Interviewer: The target is a bacterial DUF1934 domain-containing protein: MKEDYLITIHGTMEQDGESDSVKLMTRGSFVKRNGSFFISYKETEATGYAGCVTTVKVEDSHKVSMLRFGPAPSQLVIEKGRRHVCHYETGHGSLSLGVAADEIHSRLSDEGGTVRFSYLLDMETAAVSRNIVKITVKPAN

The starting design is a nanobody, numbered sequentially along its chain: QLQLVESGGGLVQAGGSMRLSCAASRKIRYSMVHWHRQAPGKQRELVAKQLGDITYYADSVKGRFTISRDNTKNTVYLQMNSLKVEDTAVYYCAAFDELRFYFYWGQGTQVTVSS

Predicted structure:
């Protein structure tokens, strides 16, 4: 994997007027393929997912898929107008999450840019958390 | 990385009660939190999970175990009542970091139920 891009991921959780944020800055790859953008980076020991590669697939401002490859695979699909059930492997059984897109806004081009998306998580009864993610991609030089 | 540390395990007689605690290194207010257990020679199994106010329990523990949390202390609890010898296992706390889509496990705490 060529790591020619600086990738900044800023995530925010919101409930009842409170928020908490996390930020990840890493090097990775960025490519456009068949009309979709792919943002990929290696996980580290600091995340607990060393040996995995995470890929964010951005399909316009309609669908964002977060895919993890390697020893701990997973996927999260965020699509406008469609709720997805995501299965997360735990080694001894799967956990299921309902995921519904709130907003998706992509300003990515062949040279980088930003994508911002938000989603709601549920356990099949009610939406419980709202999450906002902004990913910025720029050439590392 | 989210770190989870379980405590409160030990030896208890059948019919007794015990409360497990799981301290998280940062906010877990919106996280789906879980308790799993692994008995000797068996696969790890889900015991209970909670997202917001919604809970789920394995059939083998329904009515006897209660998952809860204190978001101000970033702590998850498992109240275990009417314990049986078959509840003997290592109990693991787990949480889903929804911002990064990571699932984290604690190291486990041993619960031994004697007859």
């Amino acid at each position: 994997m060529k790591e020619d891009y600086l990738i900044t991921i800023h995530g925010t959780m919101e409930q009842d007027g409170e928020s908490d944020s996390v930020k990840l800055m890493t090097r990775g790859s960025f490519v456009k393929r068949n009309g979709s953008f792919f943002i990929s980076y290696k996980e580290t020991e600091a995340t607990g997912y060393a040996g995995c590669v995470t890929t964010v697939k951005v399909e316009d401002s309609h669908k964002v898929s977060m895919l993890r490859f390697g020893p701990a695979p997973s996927q999260l699909v965020i699509e406008k107008g469609r709720r997805h059930v995501c299965h997360y492997e735990t080694g001894h059984g799967s956990l299921s999450l309902g995921v519904a897109a709130d907003e998706i806004h992509s300003r990515l081009s062949d040279e980088g840019g930003t994508v911002r998306f938000s989603y709601l998580l549920d356990m099949e009864t009610a939406a419980v958390s709202r999450n906002i993610v902004k990913i910025t991609v720029k050439p590392a030089n | 990385q989210l770190q989870l540390v379980e405590s409160g395990g030990g030896l208890v007689q059948a019919g007794g009660s015990m409360r497990l605690s799981c301290a998280a290194s940062r906010k877990i207010r919106y996280s789906m939190v879980h308790w799993h257990r692994q008995a000797p020679g068996k696969q790890r199994e889900l015991v209970a999970k909670q997202l917001g106010d919604i809970t789920y329990y394995a059939d083998s523990v329904k009515g006897r175990f209660t998952i809860s949390r204190d978001n101000t202390k970033n702590t998850v609890y498992l109240q275990m009542n009417s314990l049986k010898v078959e509840d003997t296992a290592v109990y693991y706390c787990a949480a889903f970091d929804e911002l990064r889509f990571y699932f984290y496990w604690g190291q486990g705490t041993q619960v031994t139920v004697s007859s």

How does it sit on the target?

Designer: The structures and outcomes here are all computed, and none comes from an experiment. The binder's CDR3 lies across the target's strands, touching Met13, Arg68 and Tyr88, and reaches Glu43, Thr47 and Tyr49 in and around a short helix. CDR1 meets the target between Met13 and Asp20, while CDR2 rests against target Met123 and Val128. Each candidate carries one mutation in the template, meaning the best design so far.

Interviewer: What does Arg29Ser do in CDR1?

Designer: Predicted affinity decreases sharply. Arg29 forms a salt bridge with target Glu18, and with serine the binder has no reliable modelled position. Serine is short and uncharged, so losing that charge pair is the likely cause.

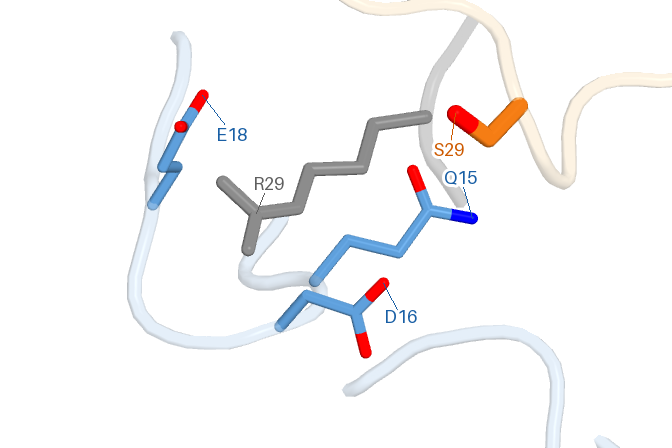
Arg29Ser beside target Gln15, Asp16 and Glu18, with the old side chain gray, the new one orange and target residues blue. In every panel, a dashed line is a polar contact in that particular model; the text goes by what most predictions agree on, which may be fewer bonds.

Interviewer: And Gln50Phe, in CDR2?

Designer: This candidate is predicted to bind far worse. Gln50 only grazes target Met123, and the mutant cannot be placed with confidence. So slight a contact does not explain so large a loss.

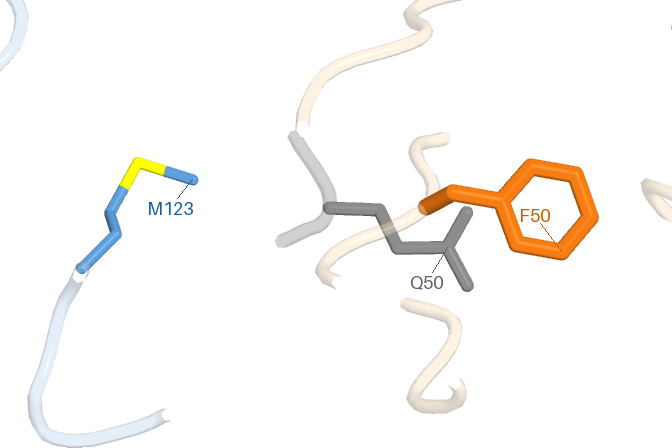
Gln50Phe with target Met123.

Interviewer: What about Tyr102Phe in CDR3?

Designer: Predicted affinity drops steeply. Tyr102 hydrogen-bonds to target Glu43 and lies against Thr47, Tyr49 and Arg68. The mutant's placement is uncertain, but phenylalanine lacks only the hydroxyl, which suggests that the bond to Glu43 matters.

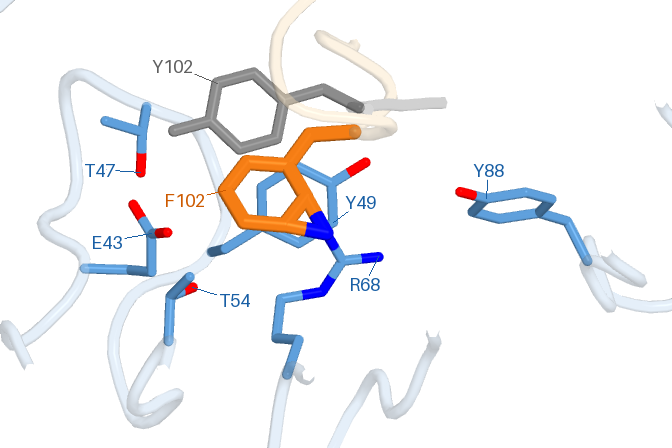
Tyr102Phe among target Glu43, Thr47, Tyr49 and Arg68.

Interviewer: How does Gly52Phe fare?

Designer: It is predicted to bind much worse. Gly52, in CDR2, just brushes target Val128, and no dependable arrangement emerges with phenylalanine. There may be no room for a ring, or the loop may need glycine's backbone freedom.

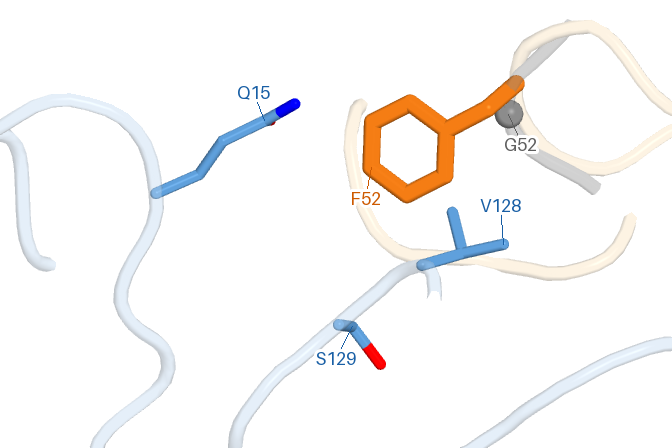
Gly52Phe laid onto the template's pose, near target Gln15, Val128 and Ser129.

Interviewer: What happens with Phe101Ile in CDR3?

Designer: Predicted affinity decreases. Phe101 touches target Met66, Leu76 and Tyr119, and its backbone hydrogen-bonds to Arg68 and Tyr88. Isoleucine leaves the complex poorly defined. It branches right beside the backbone, which may be awkward at this point in the loop.

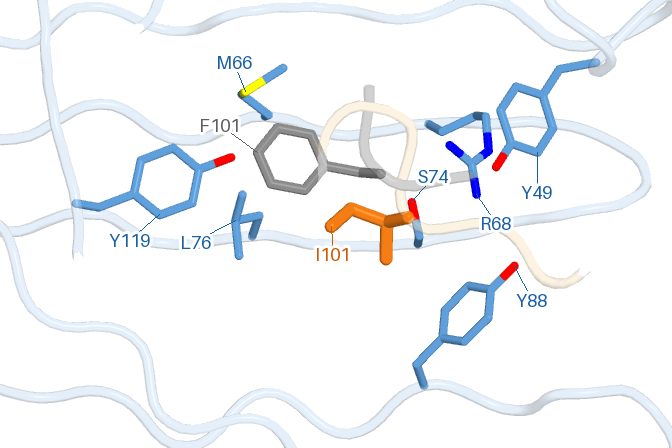
Phe101Ile with target Met66, Arg68, Leu76, Tyr88 and Tyr119.

Interviewer: And Lys27Leu, back in CDR1?

Designer: There is a large decrease in predicted affinity. Lys27 lies against target Asp20, whereas the leucine candidate finds no convincing fit. A positive side chain probably suits this acidic stretch better than a hydrocarbon does.

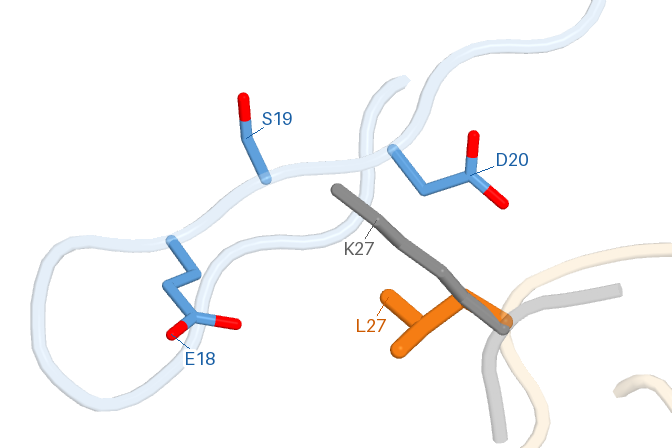
Lys27Leu beside target Glu18, Ser19 and Asp20.

Interviewer: What does Glu98Gln do in CDR3?

Designer: Predicted affinity increases, and this candidate becomes the template. Glu98 sits against target Met13, Leu121 and Asn131 with no salt bridge to offset its charge. Glutamine keeps the Leu121 contact and a backbone hydrogen bond to target Tyr119, and adds a hydrogen bond to Ser129. A neutral amide is plausibly easier to bury here. Elsewhere, binder Arg29 gains a backbone bond to target Gln15, and contacts around target Tyr88 rearrange.

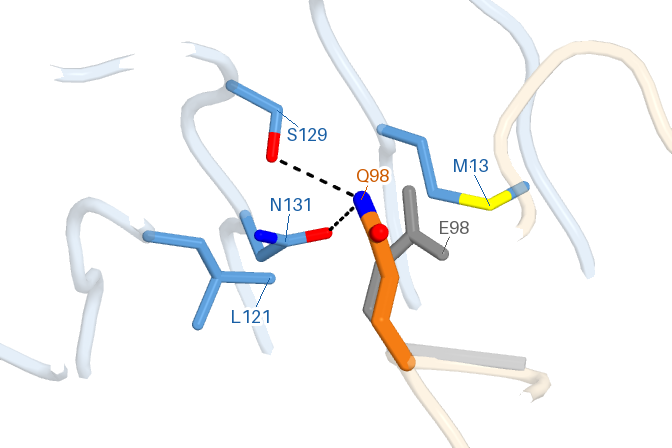
Glu98Gln among target Met13, Leu121, Ser129 and Asn131.

Interviewer: How about Lys49Ser in CDR2?

Designer: The candidate is predicted to bind far worse. In the template, binder Lys49 hydrogen-bonds to the backbone of target Ser96 and leans on Met123. The mutant has no trustworthy pose, but serine is presumably too short for either contact.

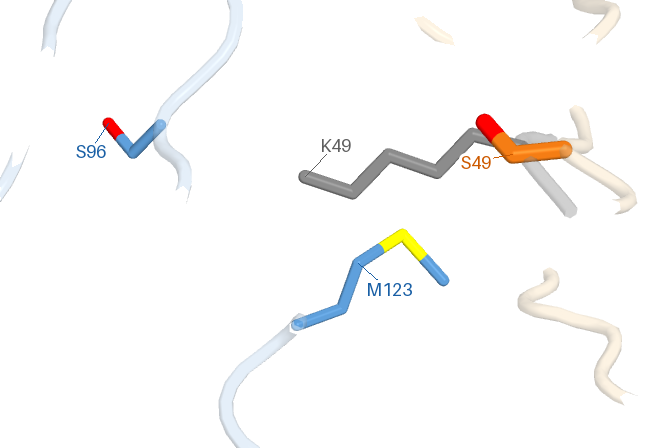
Lys49Ser with target Ser96 and Met123.

Interviewer: What comes of Phe101Leu?

Designer: Predicted affinity decreases. Leucine keeps the contacts with target Met66 and Tyr88 and the backbone bond to Arg68, and it also touches Leu76, so the local contacts offer little explanation. Among other shifts, binder Gln98 loses its backbone bond to target Tyr119, though that need not be the cause.

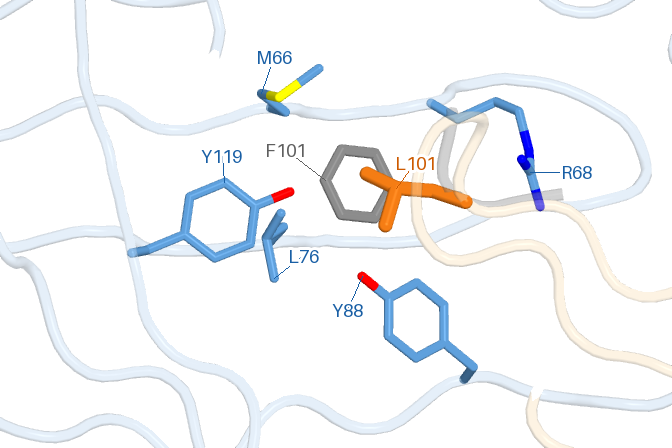
Phe101Leu near target Met66, Arg68, Leu76 and Tyr88.

Interviewer: And Tyr102Thr?

Designer: It is predicted to bind worse. Threonine touches target Tyr49 and bonds to it through the backbone, but gives up tyrosine's contacts with Glu43, Thr47 and Arg68. Binder Gln1 also loses its backbone bond to target Ala46. A hydroxyl on so short a side chain apparently cannot reach Glu43.

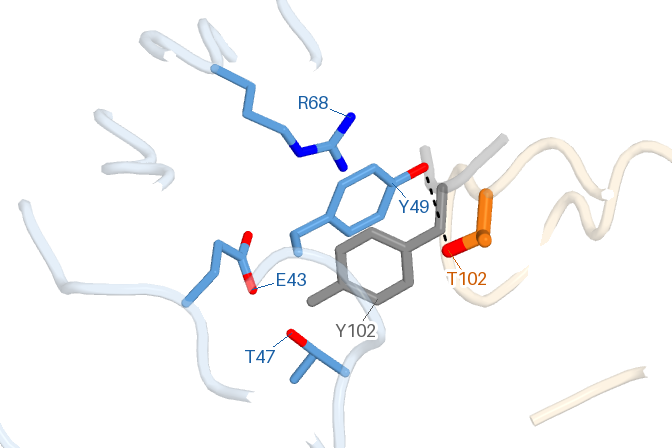
Tyr102Thr with target Glu43, Thr47, Tyr49 and Arg68.

Interviewer: What does Phe101Gly do?

Designer: This candidate is predicted to bind better and becomes the template, with Gln98 retained. The ring's contacts with target Met66 and Tyr88 disappear, while the backbone bond to Arg68 stays. Binder Gln1, Ile54 and Tyr56 gain contacts with target Glu45, Ala126 and Glu124, respectively. Against that, binder Gln98 and Arg100 lose backbone bonds, and Tyr102 no longer touches target Arg68. Since isoleucine and leucine both lower predicted affinity, the benefit may come from glycine's flexibility letting the loop settle differently.

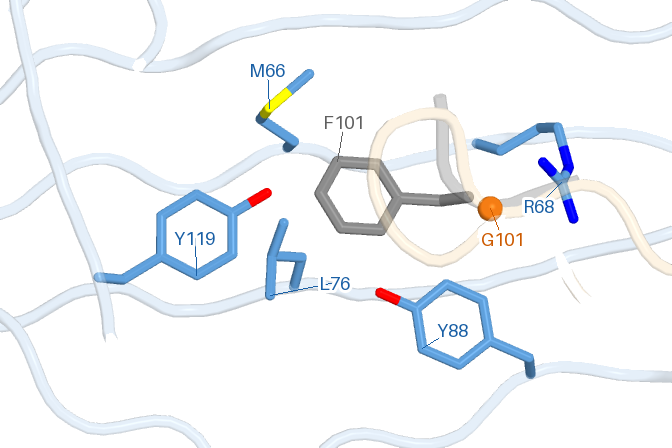
Phe101Gly near target Met66, Arg68, Leu76 and Tyr88.

Interviewer: How does Leu51Phe fare in CDR2?

Designer: Predicted affinity is essentially unchanged, so the template keeps leucine. Leu51 touches target Met123 and Val128, and phenylalanine extends that to Leu97 and Leu121. Binder Ile54, however, loses its contact with Val128. The larger ring seems to be accommodated, with gains and losses roughly cancelling.

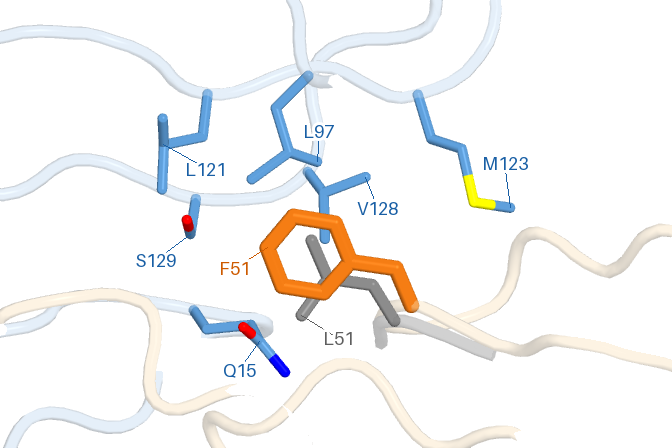
Leu51Phe among target Leu97, Leu121, Met123 and Val128.

Interviewer: What about Tyr102Leu?

Designer: Predicted affinity falls a long way. Leucine lies against target Thr47, Gly48 and Tyr49, with a backbone bond to Tyr49, but its side chain cannot hydrogen-bond to Glu43. Binder Gln1 also loses its bonds to the target's helix. Phenylalanine, threonine and leucine all point to a need for a hydroxyl held out at the length of a ring.

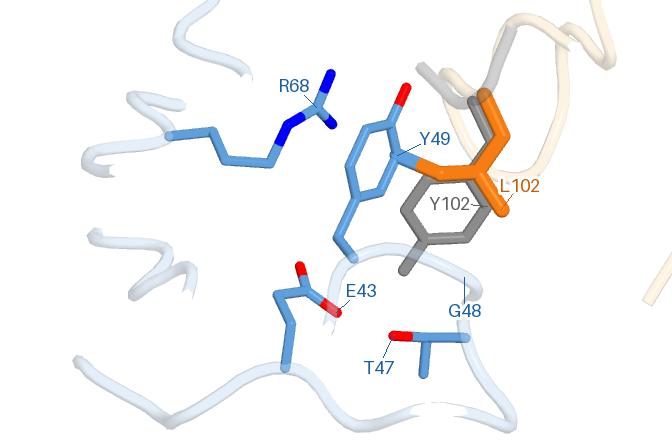
Tyr102Leu beside target Glu43, Thr47, Gly48 and Tyr49.

Interviewer: And Leu51Gln?

Designer: That candidate is predicted to bind worse. Glutamine keeps the contact with target Val128 and gains a hydrogen bond to Gln15, but leaves Met123. Binder Ile54 and Tyr56 also part from target Ala126 and Glu124. With phenylalanine tolerated, this position appears to value hydrophobic contact above an extra hydrogen bond.

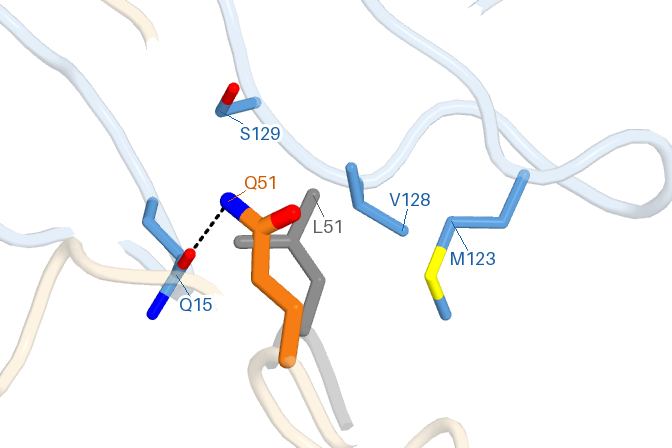
Leu51Gln with target Gln15, Met123 and Val128.

Interviewer: What happens with Leu99Gln in CDR3?

Designer: Predicted affinity decreases. Leu99 sits over target Gly11, Met13 and Asn131, while glutamine touches Met13 and Val22 and makes no hydrogen bond to the target. A glycine in a strand can leave a small hollow, which leucine probably fills more favorably than an unpaired amide.

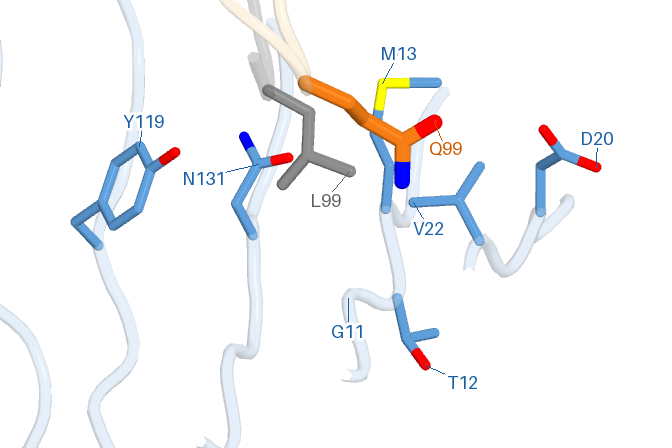
Leu99Gln near target Gly11, Met13, Val22 and Asn131.

Interviewer: What does Arg100Phe do, one position along?

Designer: Predicted affinity increases, and Phe100 joins Gln98 and Gly101 in the template. Arg100 makes only glancing contact with target Arg68, another positive residue. Phenylalanine reaches target Ile9, Val22 and Leu24, and the backbone bond to Arg68 returns. The likely gain comes from covering a hydrophobic patch on the strands, perhaps helped by removing a like charge.

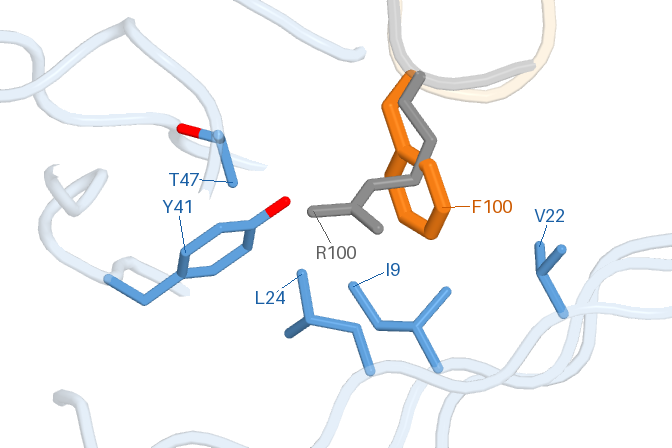
Arg100Phe with target Ile9, Val22, Leu24 and Tyr41.

Interviewer: How about Leu99Trp?

Designer: It is predicted to bind far worse. Tryptophan still touches target Gly11 and Met13, trades Asn131 for Val22, and adds a hydrogen bond to the Gly11 backbone. Those contacts do not account for the loss, although the bulky ring may strain the fit.

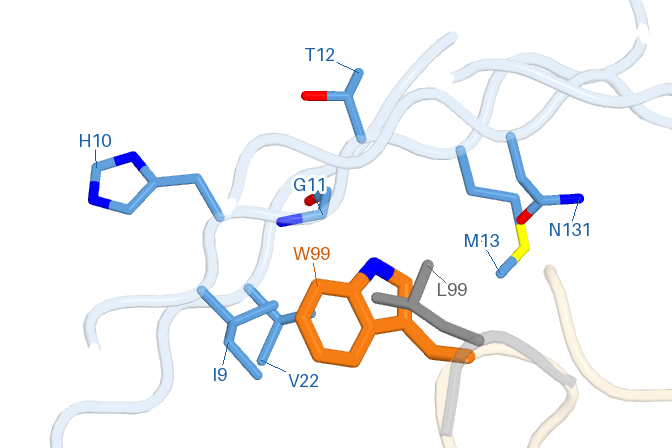
Leu99Trp among target Gly11, Met13, Val22 and Asn131.

Interviewer: And Tyr56Asp in CDR2?

Designer: Predicted affinity stays about level, and the template keeps tyrosine. Tyr56 rests against target Glu124, whereas aspartate makes no lasting contact with the target. That contact therefore seems to contribute little.

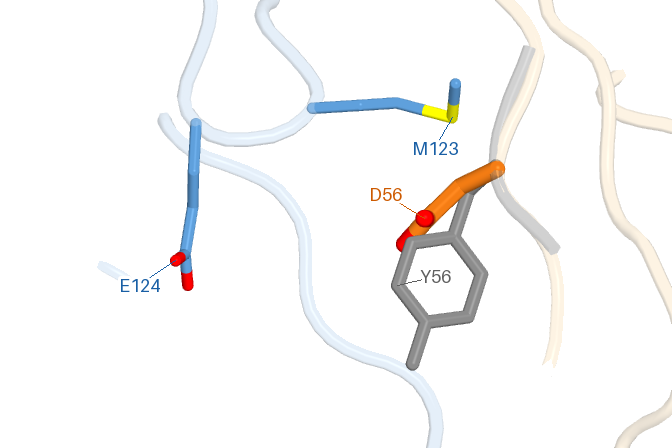
Tyr56Asp beside target Met123 and Glu124.

Interviewer: Which design comes out best overall?

Designer: The one combining Glu98Gln, Arg100Phe and Phe101Gly, all in CDR3, which is predicted to bind far better than the starting design. Its sequence is: QLQLVESGGGLVQAGGSMRLSCAASRKIRYSMVHWHRQAPGKQRELVAKQLGDITYYADSVKGRFTISRDNTKNTVYLQMNSLKVEDTAVYYCAAFDQLFGYFYWGQGTQVTVSS

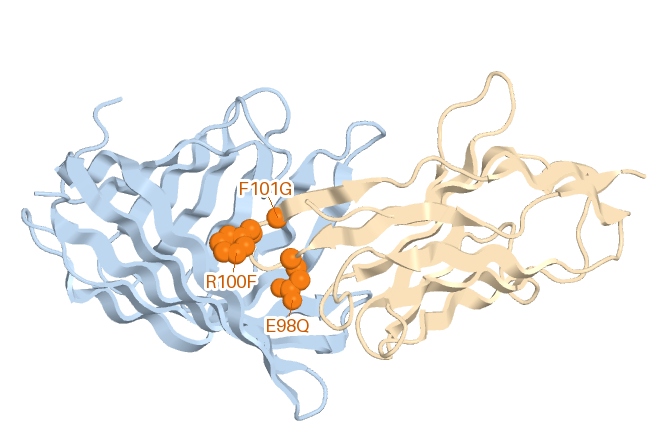
The whole final complex, with the target pale blue, the binder pale orange and the side chains that differ from the start as orange spheres.

Interviewer: So what does this target want from a binder?

Designer: The predictions favor a CDR3 with a distinct chemistry at each position. They prefer neutral glutamine to glutamate at 98, although its bond to target Ser129 does not persist in the final design. They favor a medium-sized hydrophobic residue at 99, over target Gly11 and Met13, and an aromatic ring at 100, against Ile9, Val22 and Leu24. Glycine suits 101, where the backbone bonds to target Arg68, and tyrosine suits 102, where it reaches target Glu43.

In CDR1, they favor positive side chains at 27 and 29, facing target Asp20 and Glu18. In CDR2, they favor a long lysine at 49 and leucine or phenylalanine at 51, near target Met123 and Val128, while 56 appears more forgiving.

The changes to avoid, on these predictions, are bulky rings at 50, 52 and 99, glutamine at 51 and 99, branched aliphatic side chains at 101, and loss of the tyrosine or those positive residues. Extra contacts alone are a poor guide: a larger side chain at 51 adds some without raising predicted affinity, while removing the side chain at 101 raises it.